Substitutions in a minibinder designed against a bacterial amidase

An aspartate set among leucines on the face of a helix is the most distinctive residue of this site on N-acetylmuramoyl-L-alanine amidase from Gammaproteobacteria. The target sequence may be one domain of the enzyme, and the minibinder has 94 residues. All structures and effects on binding described here come from prediction, and none has been measured.

Target: MNEIIIHCADVPNGRGDTVEDINRWHRERGFTRDMSIAPEFNQDLQSIGYHYVIEVTGIIQSGRPLTESGAHVSGHNFNTVGICLIGRDQFTPDQWQSLRQLILDLRALLPAYTSVKGHREYNNNKTCPGFDVRTYAAQDYFPEAAHILKIT

Starting binder: MIEVKYLEIRYDKKTKIQTKRVALNFINKKGEIIPLRFLFIDDQKEYTIIIFLYDANGKLLKKLKEQKYKSRGTEEKSANMRRQLLEKAKEIFN

This is the structural model for those sequences.
């Protein structure tokens, strides 16, 4: 079971939250990385549960190293890669471009990671990541227009 | 054959430089394990992509690519990054 799992931060669309904000929120929830696995990797981010965060500008920031299990889907953290989009259900064009490129890079570099799923596919009571990842993947990782946050 | 150990991605908002660091093991035709590190630099202010190859100790072995692009949508994306890394590793170490 090697899966890429897409999340949203469930924050207002377009708000400028950062990977450091995610790390702080995860610390407040009691999450802790195992810093012995890769002690020099992102030393300032000691609580974040995701492997990658995509900020509203399209900036991609690493969280946990790929050699460490995430803390992003209860019961499904082992052998999965967690990617978090800042937002709720609409994401900027730059975020969509970055997400597509990151998925393509991960699938190319890690051929065992052949599946791309959304968080809500593991929990029927959740709306995260705010869009249908099955449709997104079937469309070669291009979003439906309704999920594109328009910059005014 | 390559075995990727990590992919680290950082972006510096001030310089507009995105970096990707890939650590991997290349297994050549003789079955030898050669640990390699690749640094991908996308300088979005200068519209330039640079790729460096390092050994496991951080010694620069070679600059693999330096390419300017005309606009952000026109650069050649590494849609098959594994293939590019494998081909270059084979060229040098196979």
């Amino acid at each position: 079971m090697n899966e890429i799992i897409i999340h949203c931060a469930d924050v207002p669309n377009g708000r400028g939250d950062t990977v450091e904000d995610i790390n702080r929120w995860h610390r407040e929830r009691g999450f802790t990385r195992d810093m012995s696995i890769a002690p020099e990797f992102n030393q300032d981010l000691q609580s974040i549960g995701y492997h990658y965060v995509i900020e509203v500008t399209g900036i991609i920031q690493s969280g946990r190293p790929l050699t460490e299990s995430g803390a992003h889907v209860s019961g499904h953290n082992f052998n999965t890669v967690g990617i978090c989009l800042i937002g709720r259900d609409q994401f900027t064009p730059d975020q969509w471009q970055s997400l597509r490129q990151l998925i393509l890079d991960l699938r190319a570099l890690l051929p065992a990671y052949t599946s791309v799923k959304g968080h809500r596919e593991y929990n029927n009571n959740k709306t995260c990541p705010g869009f249908d990842v099955r449709t997104y993947a079937a469309q070669d990782y291009f979003p439906e227009a309704a999920h594109i946050l328009k910059i005014t | 054959m390559i075995e990727v150990k990590y992919l680290e991605i950082r972006y510096d908002k001030k310089t507009k430089i995105q970096t990707k660091r890939v650590a991997l093991n290349f297994i050549n035709k003789k079955g030898e394990i050669i640990p390699l590190r690749f640094l991908f630099i996308d300088d979005q202010k200068e519209y330039t992509i640079i790729i460096f190859l390092y050994d496991a100790n951080g010694k620069l072995l070679k600059k693999l690519k330096e390419q300017k692009y005309k606009s952000r949508g026109t650069e050649e994306k590494s849609a098959n990054m594994r293939r590019q890394l494998l081909e270059k590793a084979k060229e040098i170490f196979n």

The aspartate is target D105. At the start it forms a salt bridge with binder K20, while M81 of the binder helix rests against it and target L109. The binder's first strand runs beside the target's sheet, with I9 against target Y52 and I60 and hydrogen bonded through the backbone to target S62. All substitutions are in the binder. Each mutant is made from, and compared with, the best design so far, called the reference.

1. Y11L with Q18S is expected to hurt binding greatly. Y11, on the first strand, lies against target I59, while Q18, on the second, has no lasting contact. The mutant cannot be placed reliably on the target, so its contacts are unknown. Losing the broad aromatic ring may matter, but the two substitutions are not separated.

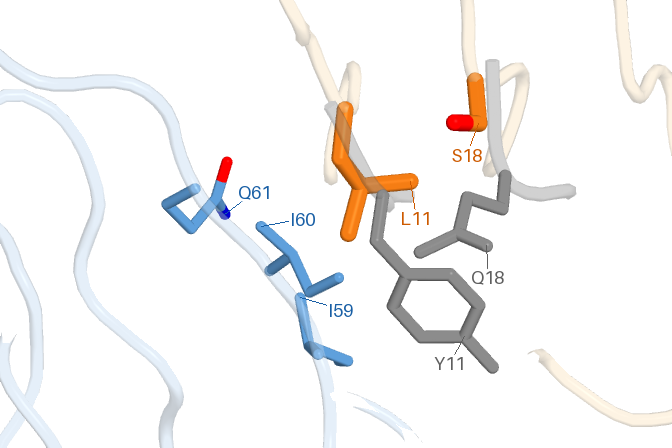
Y11L and Q18S near target I59, I60 and Q61, with old side chains in gray, new ones in orange and target residues in blue. In every panel, a dashed line is a polar contact in that particular model; only those that persist from model to model count as bonds in the text.

2. I9H with K77L comes out far behind in the prediction. Again no dependable binding arrangement emerges. K77, on the helix, is not in regular contact at this stage, whereas I9 sits against target Y52 and I60. A polar imidazole is plausibly a poor fit for that hydrophobic patch.

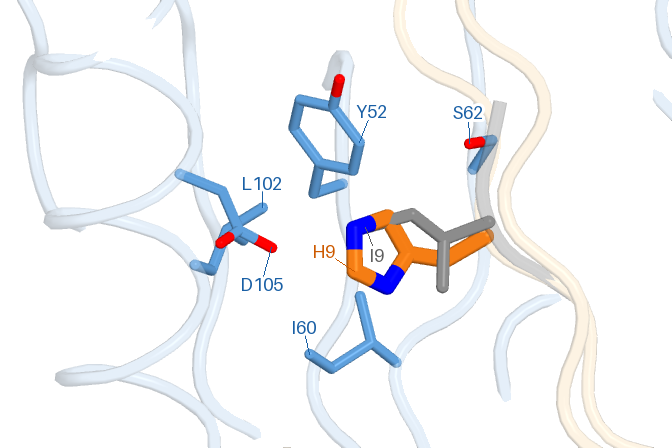
I9H with target Y52, I60, S62, L102 and D105.

3. K20R, I27R and L39V together are predicted to be harmless, with no gain. Arginine keeps the positive charge at position 20 and the salt bridge to target D105. Strand positions 27 and 39 stay out of the interface. The reference is unchanged.

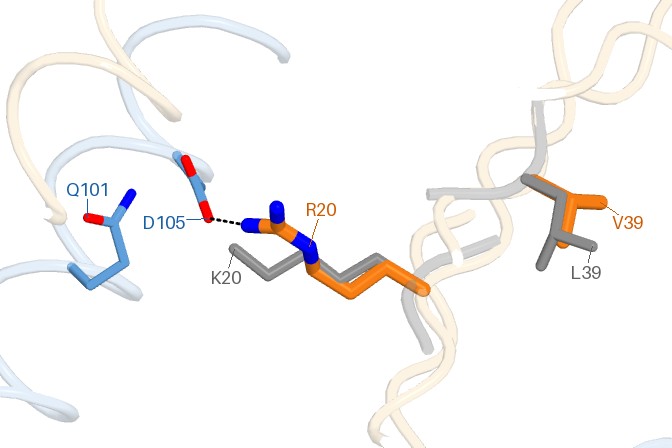
K20R and L39V with target Q101 and D105.

4. Q44G with L85I is expected to help greatly. On the helix, L85 only grazes target L109, whereas I85 packs against it. Loop position 44 is out of contact with either residue. Binder L24 also reaches target L109 as M81 and R82 leave it, and E75 and R82 engage target Q101. A better hydrophobic fit around L109 is a reasonable inference, though glycine may also ease the loop's turn. Both substitutions enter the reference.

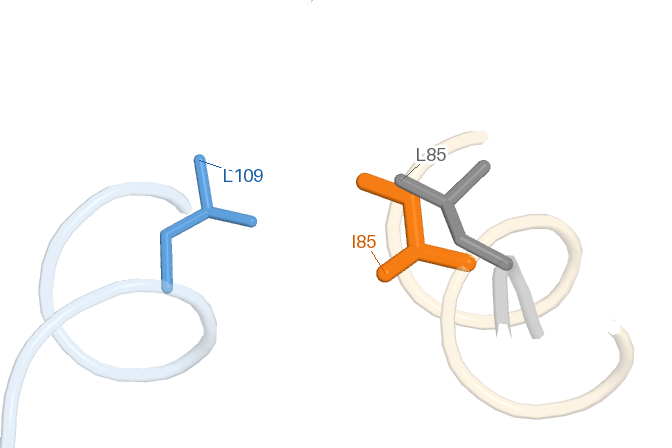
L85I beside target L109.

5. The combination Y11L, K20E and R82K is predicted to be very harmful. E20 replaces the salt bridge to target D105 with a nearby negative charge, which should repel it. K82 still pairs with D105 but lacks the arginine's hydrogen bond to target Q101 and its packing on L104 and A108. L11 stays against target I59 and loses the backbone hydrogen bond that Y11 makes to target Q61 in this reference. Any of these could contribute.

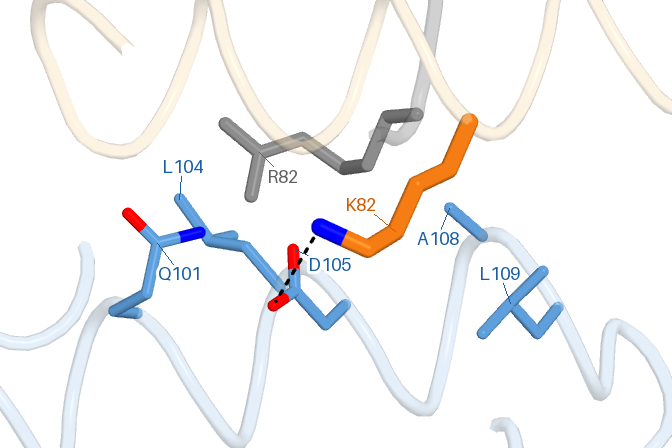
R82K with target Q101, L104, D105, A108 and L109.

6. With I2L, I9V and Y11T, the prediction puts the mutant far behind. V9, one carbon shorter than isoleucine, keeps target I60 but no longer reaches Y52, and its backbone pairing with S62 is less complete. T11 touches target I59 without the bond to Q61, and position 2 loses a marginal contact with target L109. Binder K5 gains backbone bonds to target L66 and T67, apparently too little to make up for the smaller side chains along the strand.

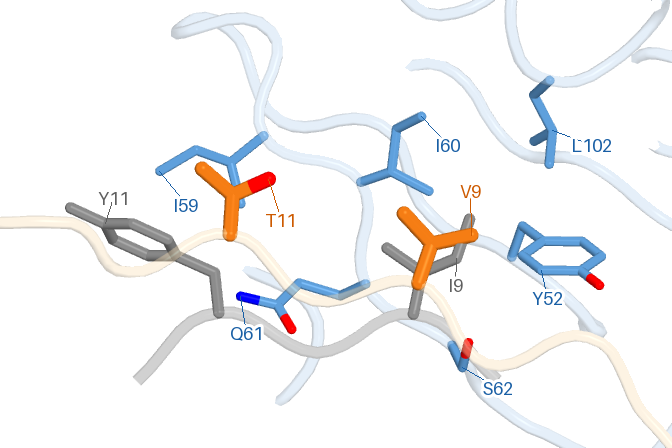
I9V and Y11T with target Y52, I59, I60, Q61, S62 and L102.

7. L60E, L61I and R72L come out ahead in the prediction. None of these loop and strand positions contacts the target consistently, before or after, yet the binder shifts. Its K5 pairs backbone to backbone with target L66 and T67, while its Y11, K13 and L24 give up contacts with target Q61, E55 and L109, respectively. The effect seems indirect and cannot be assigned to one substitution. All three are carried forward.

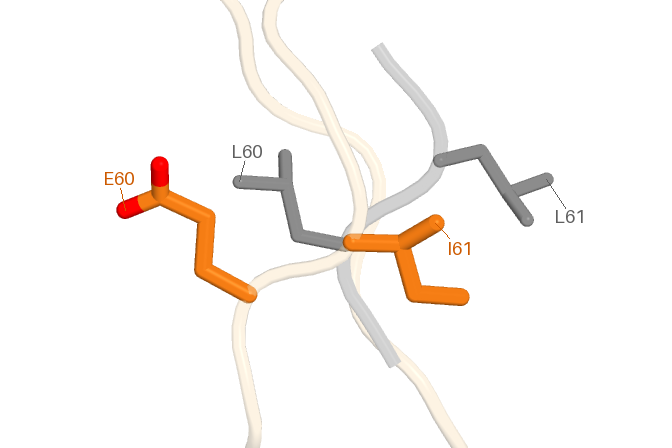
L60E and L61I, with no target residue near enough to be drawn.

8. E46D, Q67K and T74A are expected to hurt. T74, early in the binder helix, packs against target Q101 and makes a backbone hydrogen bond with it. Alanine keeps the bond but loses the packing, and binder K77 also leaves Q101. Positions 46 and 67 lie outside the interface, so thinner contact around Q101 is the most visible explanation.

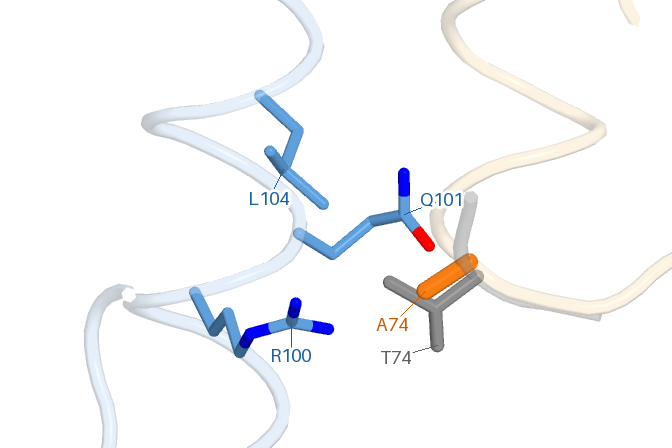
T74A with target R100, Q101 and L104.

9. Pairing T74A with L86E is predicted to do great harm. Here A74 touches target Q101 but loses the hydrogen bond. Binder K5 also loses its bond to target L66, and binder R21 its bond to target E40. Position 86 makes no regular target contact, so a charge replacing leucine there may disturb the helix's packing within the binder.

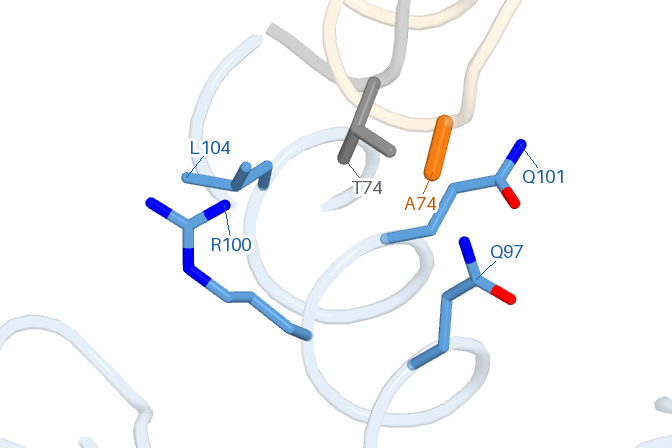
T74A with target Q97, R100, Q101 and L104.

10. A large setback is predicted for Q67K, T74A and A89G. A74 again touches target Q101 without the hydrogen bond. Binder K5 unpairs from target L66 and T67, while contacts form farther along, including a salt bridge from binder R10 to target D44. Positions 67 and 89 remain off the interface, but glycine tends to destabilize helices, which could add to the cost.

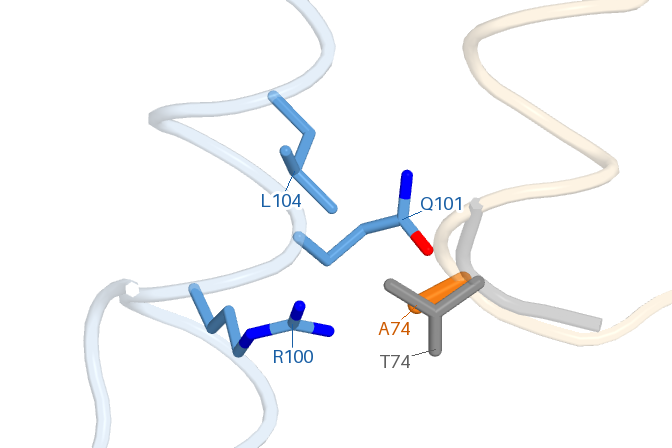
T74A with target R100, Q101 and L104.

11. K20R with S78H comes out level in the prediction. On the helix, S78 hydrogen bonds to target Q101 and D105 and touches L104. The larger H78 packs on Q101 and D105 and keeps a hydrogen bond to D105. This time R20 forms no salt bridge, and binder K5 leaves target L66 and T67, while binder R10, Y11 and K13 gain polar contacts. Neither lost interaction appears indispensable. The substitutions are not kept.

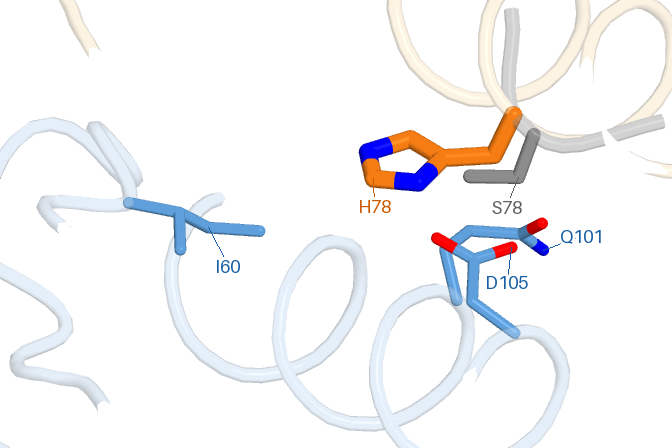
S78H with target I60, Q101 and D105, the old binder laid onto the new pose.

12. F40L, K65F and T74A leave the design behind in the prediction. A74 retains the backbone bond to target Q101 without the packing, and binder R21 loses its bond to target E40. Binder strand positions 40 and 65 do not engage the target. Every mutant with T74A falls behind, which suggests that threonine is useful, although the substitution is never tested alone.

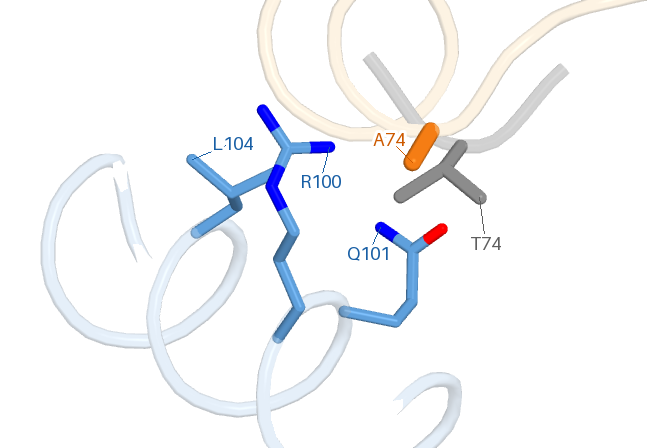
T74A with target R100, Q101 and L104.

13. V4I with E75Q is expected to hurt severely. I4, on the first strand, keeps target L109 and adds L66, but its neighbor K5 loses the backbone bond to L66. On the helix, E75 forms a salt bridge with target R100 despite lying near the acidic target D140. Neutral Q75 only brushes target R100 and Q101. The salt bridge may be worth more than the relief from repulsion, or the extra bulk at position 4 may displace the strand.

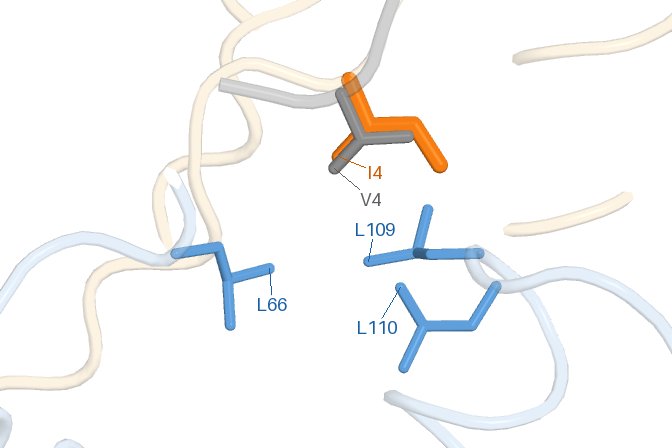
V4I with target L66, L109 and L110.

14. K77R and M81R together come out far behind in the prediction. R77 loses the lysine's packing on target Q101. R81 gains a salt bridge to target D105 but gives up the methionine's packing on D105 and L109, and binder K5 separates from target L66 and T67. An exposed ion pair may be poor compensation for lost nonpolar contact.

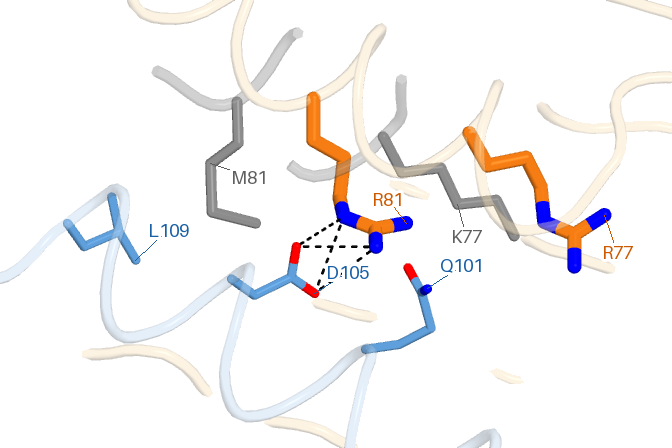
M81R and K77R with target Q101, D105 and L109.

15. The predicted effect of L7F with M81Y is strongly harmful. F7 keeps the leucine's backbone bond to target Y52 and its packing on L106 and L109, adding target L66 and D105. Y81 keeps the methionine's contacts and hydrogen bonds to the D105 backbone. These added contacts do not explain the outcome. Two rigid rings may crowd the site, and binder K5 again leaves target L66 and T67.

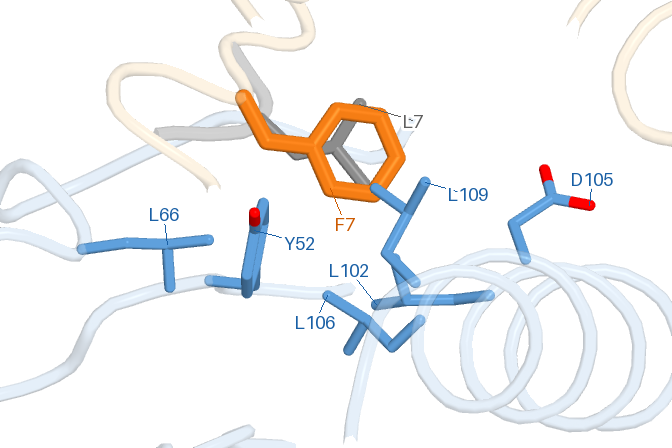
L7F with target Y52, L66, L102, D105, L106 and L109.

16. T74I with R82I is expected to hurt. In this reference R82 only skims target A108, whereas I82 packs on target D105, A108 and L109. However, I74 loses both the packing and the hydrogen bond to target Q101, and binder K77 leaves it too. The loss at that end of the helix may outweigh the new hydrophobic contact.

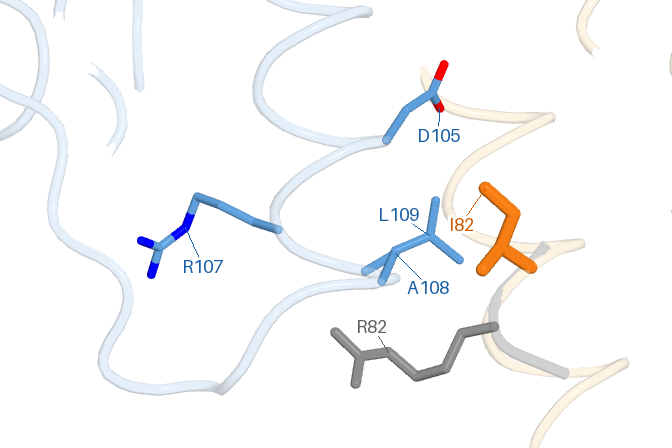
R82I with target D105, R107, A108 and L109.

The best design is mutant 7, which carries Q44G, L60E, L61I, R72L and L85I. It comes out far ahead of the start in the prediction, and its interface is modelled with confidence.

Final binder: MIEVKYLEIRYDKKTKIQTKRVALNFINKKGEIIPLRFLFIDDGKEYTIIIFLYDANGKEIKKLKEQKYKSLGTEEKSANMRRQILEKAKEIFN

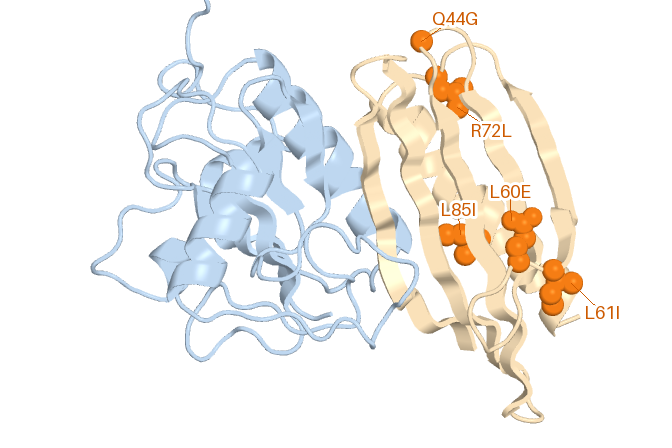
The final complex, with the target in pale blue, the binder in pale orange and side chains that differ from the start as orange spheres.

The predictions favor a binder that holds this target with both a strand and a helix, although most preferences are inferred from combined substitutions. Along the strand, backbone bonds reach target Y52, S62, L66 and T67. The favored side chains are aliphatic at binder V4 and L7 against target L109, isoleucine at 9 against target Y52 and I60, and tyrosine at 11 over target I59. Binder Y6 and E8 rest on the target loop around F41.

On the helix, the predictions favor T74 and K77 against target Q101, an acid at 75 facing target R100, a hydrogen bonding residue at 78 beside target D105, and flexible, nonpolar M81 over target D105 and L109. Isoleucine at 85 accompanies the largest predicted gain, though it makes no steady contact in the final model. Lysine or arginine suits binder position 20. Changes to avoid are an acid facing target D105, smaller or polar residues at 9 and 11, replacement of T74, aromatic rings at both 7 and 81, and substitutions likely to weaken the binder helix.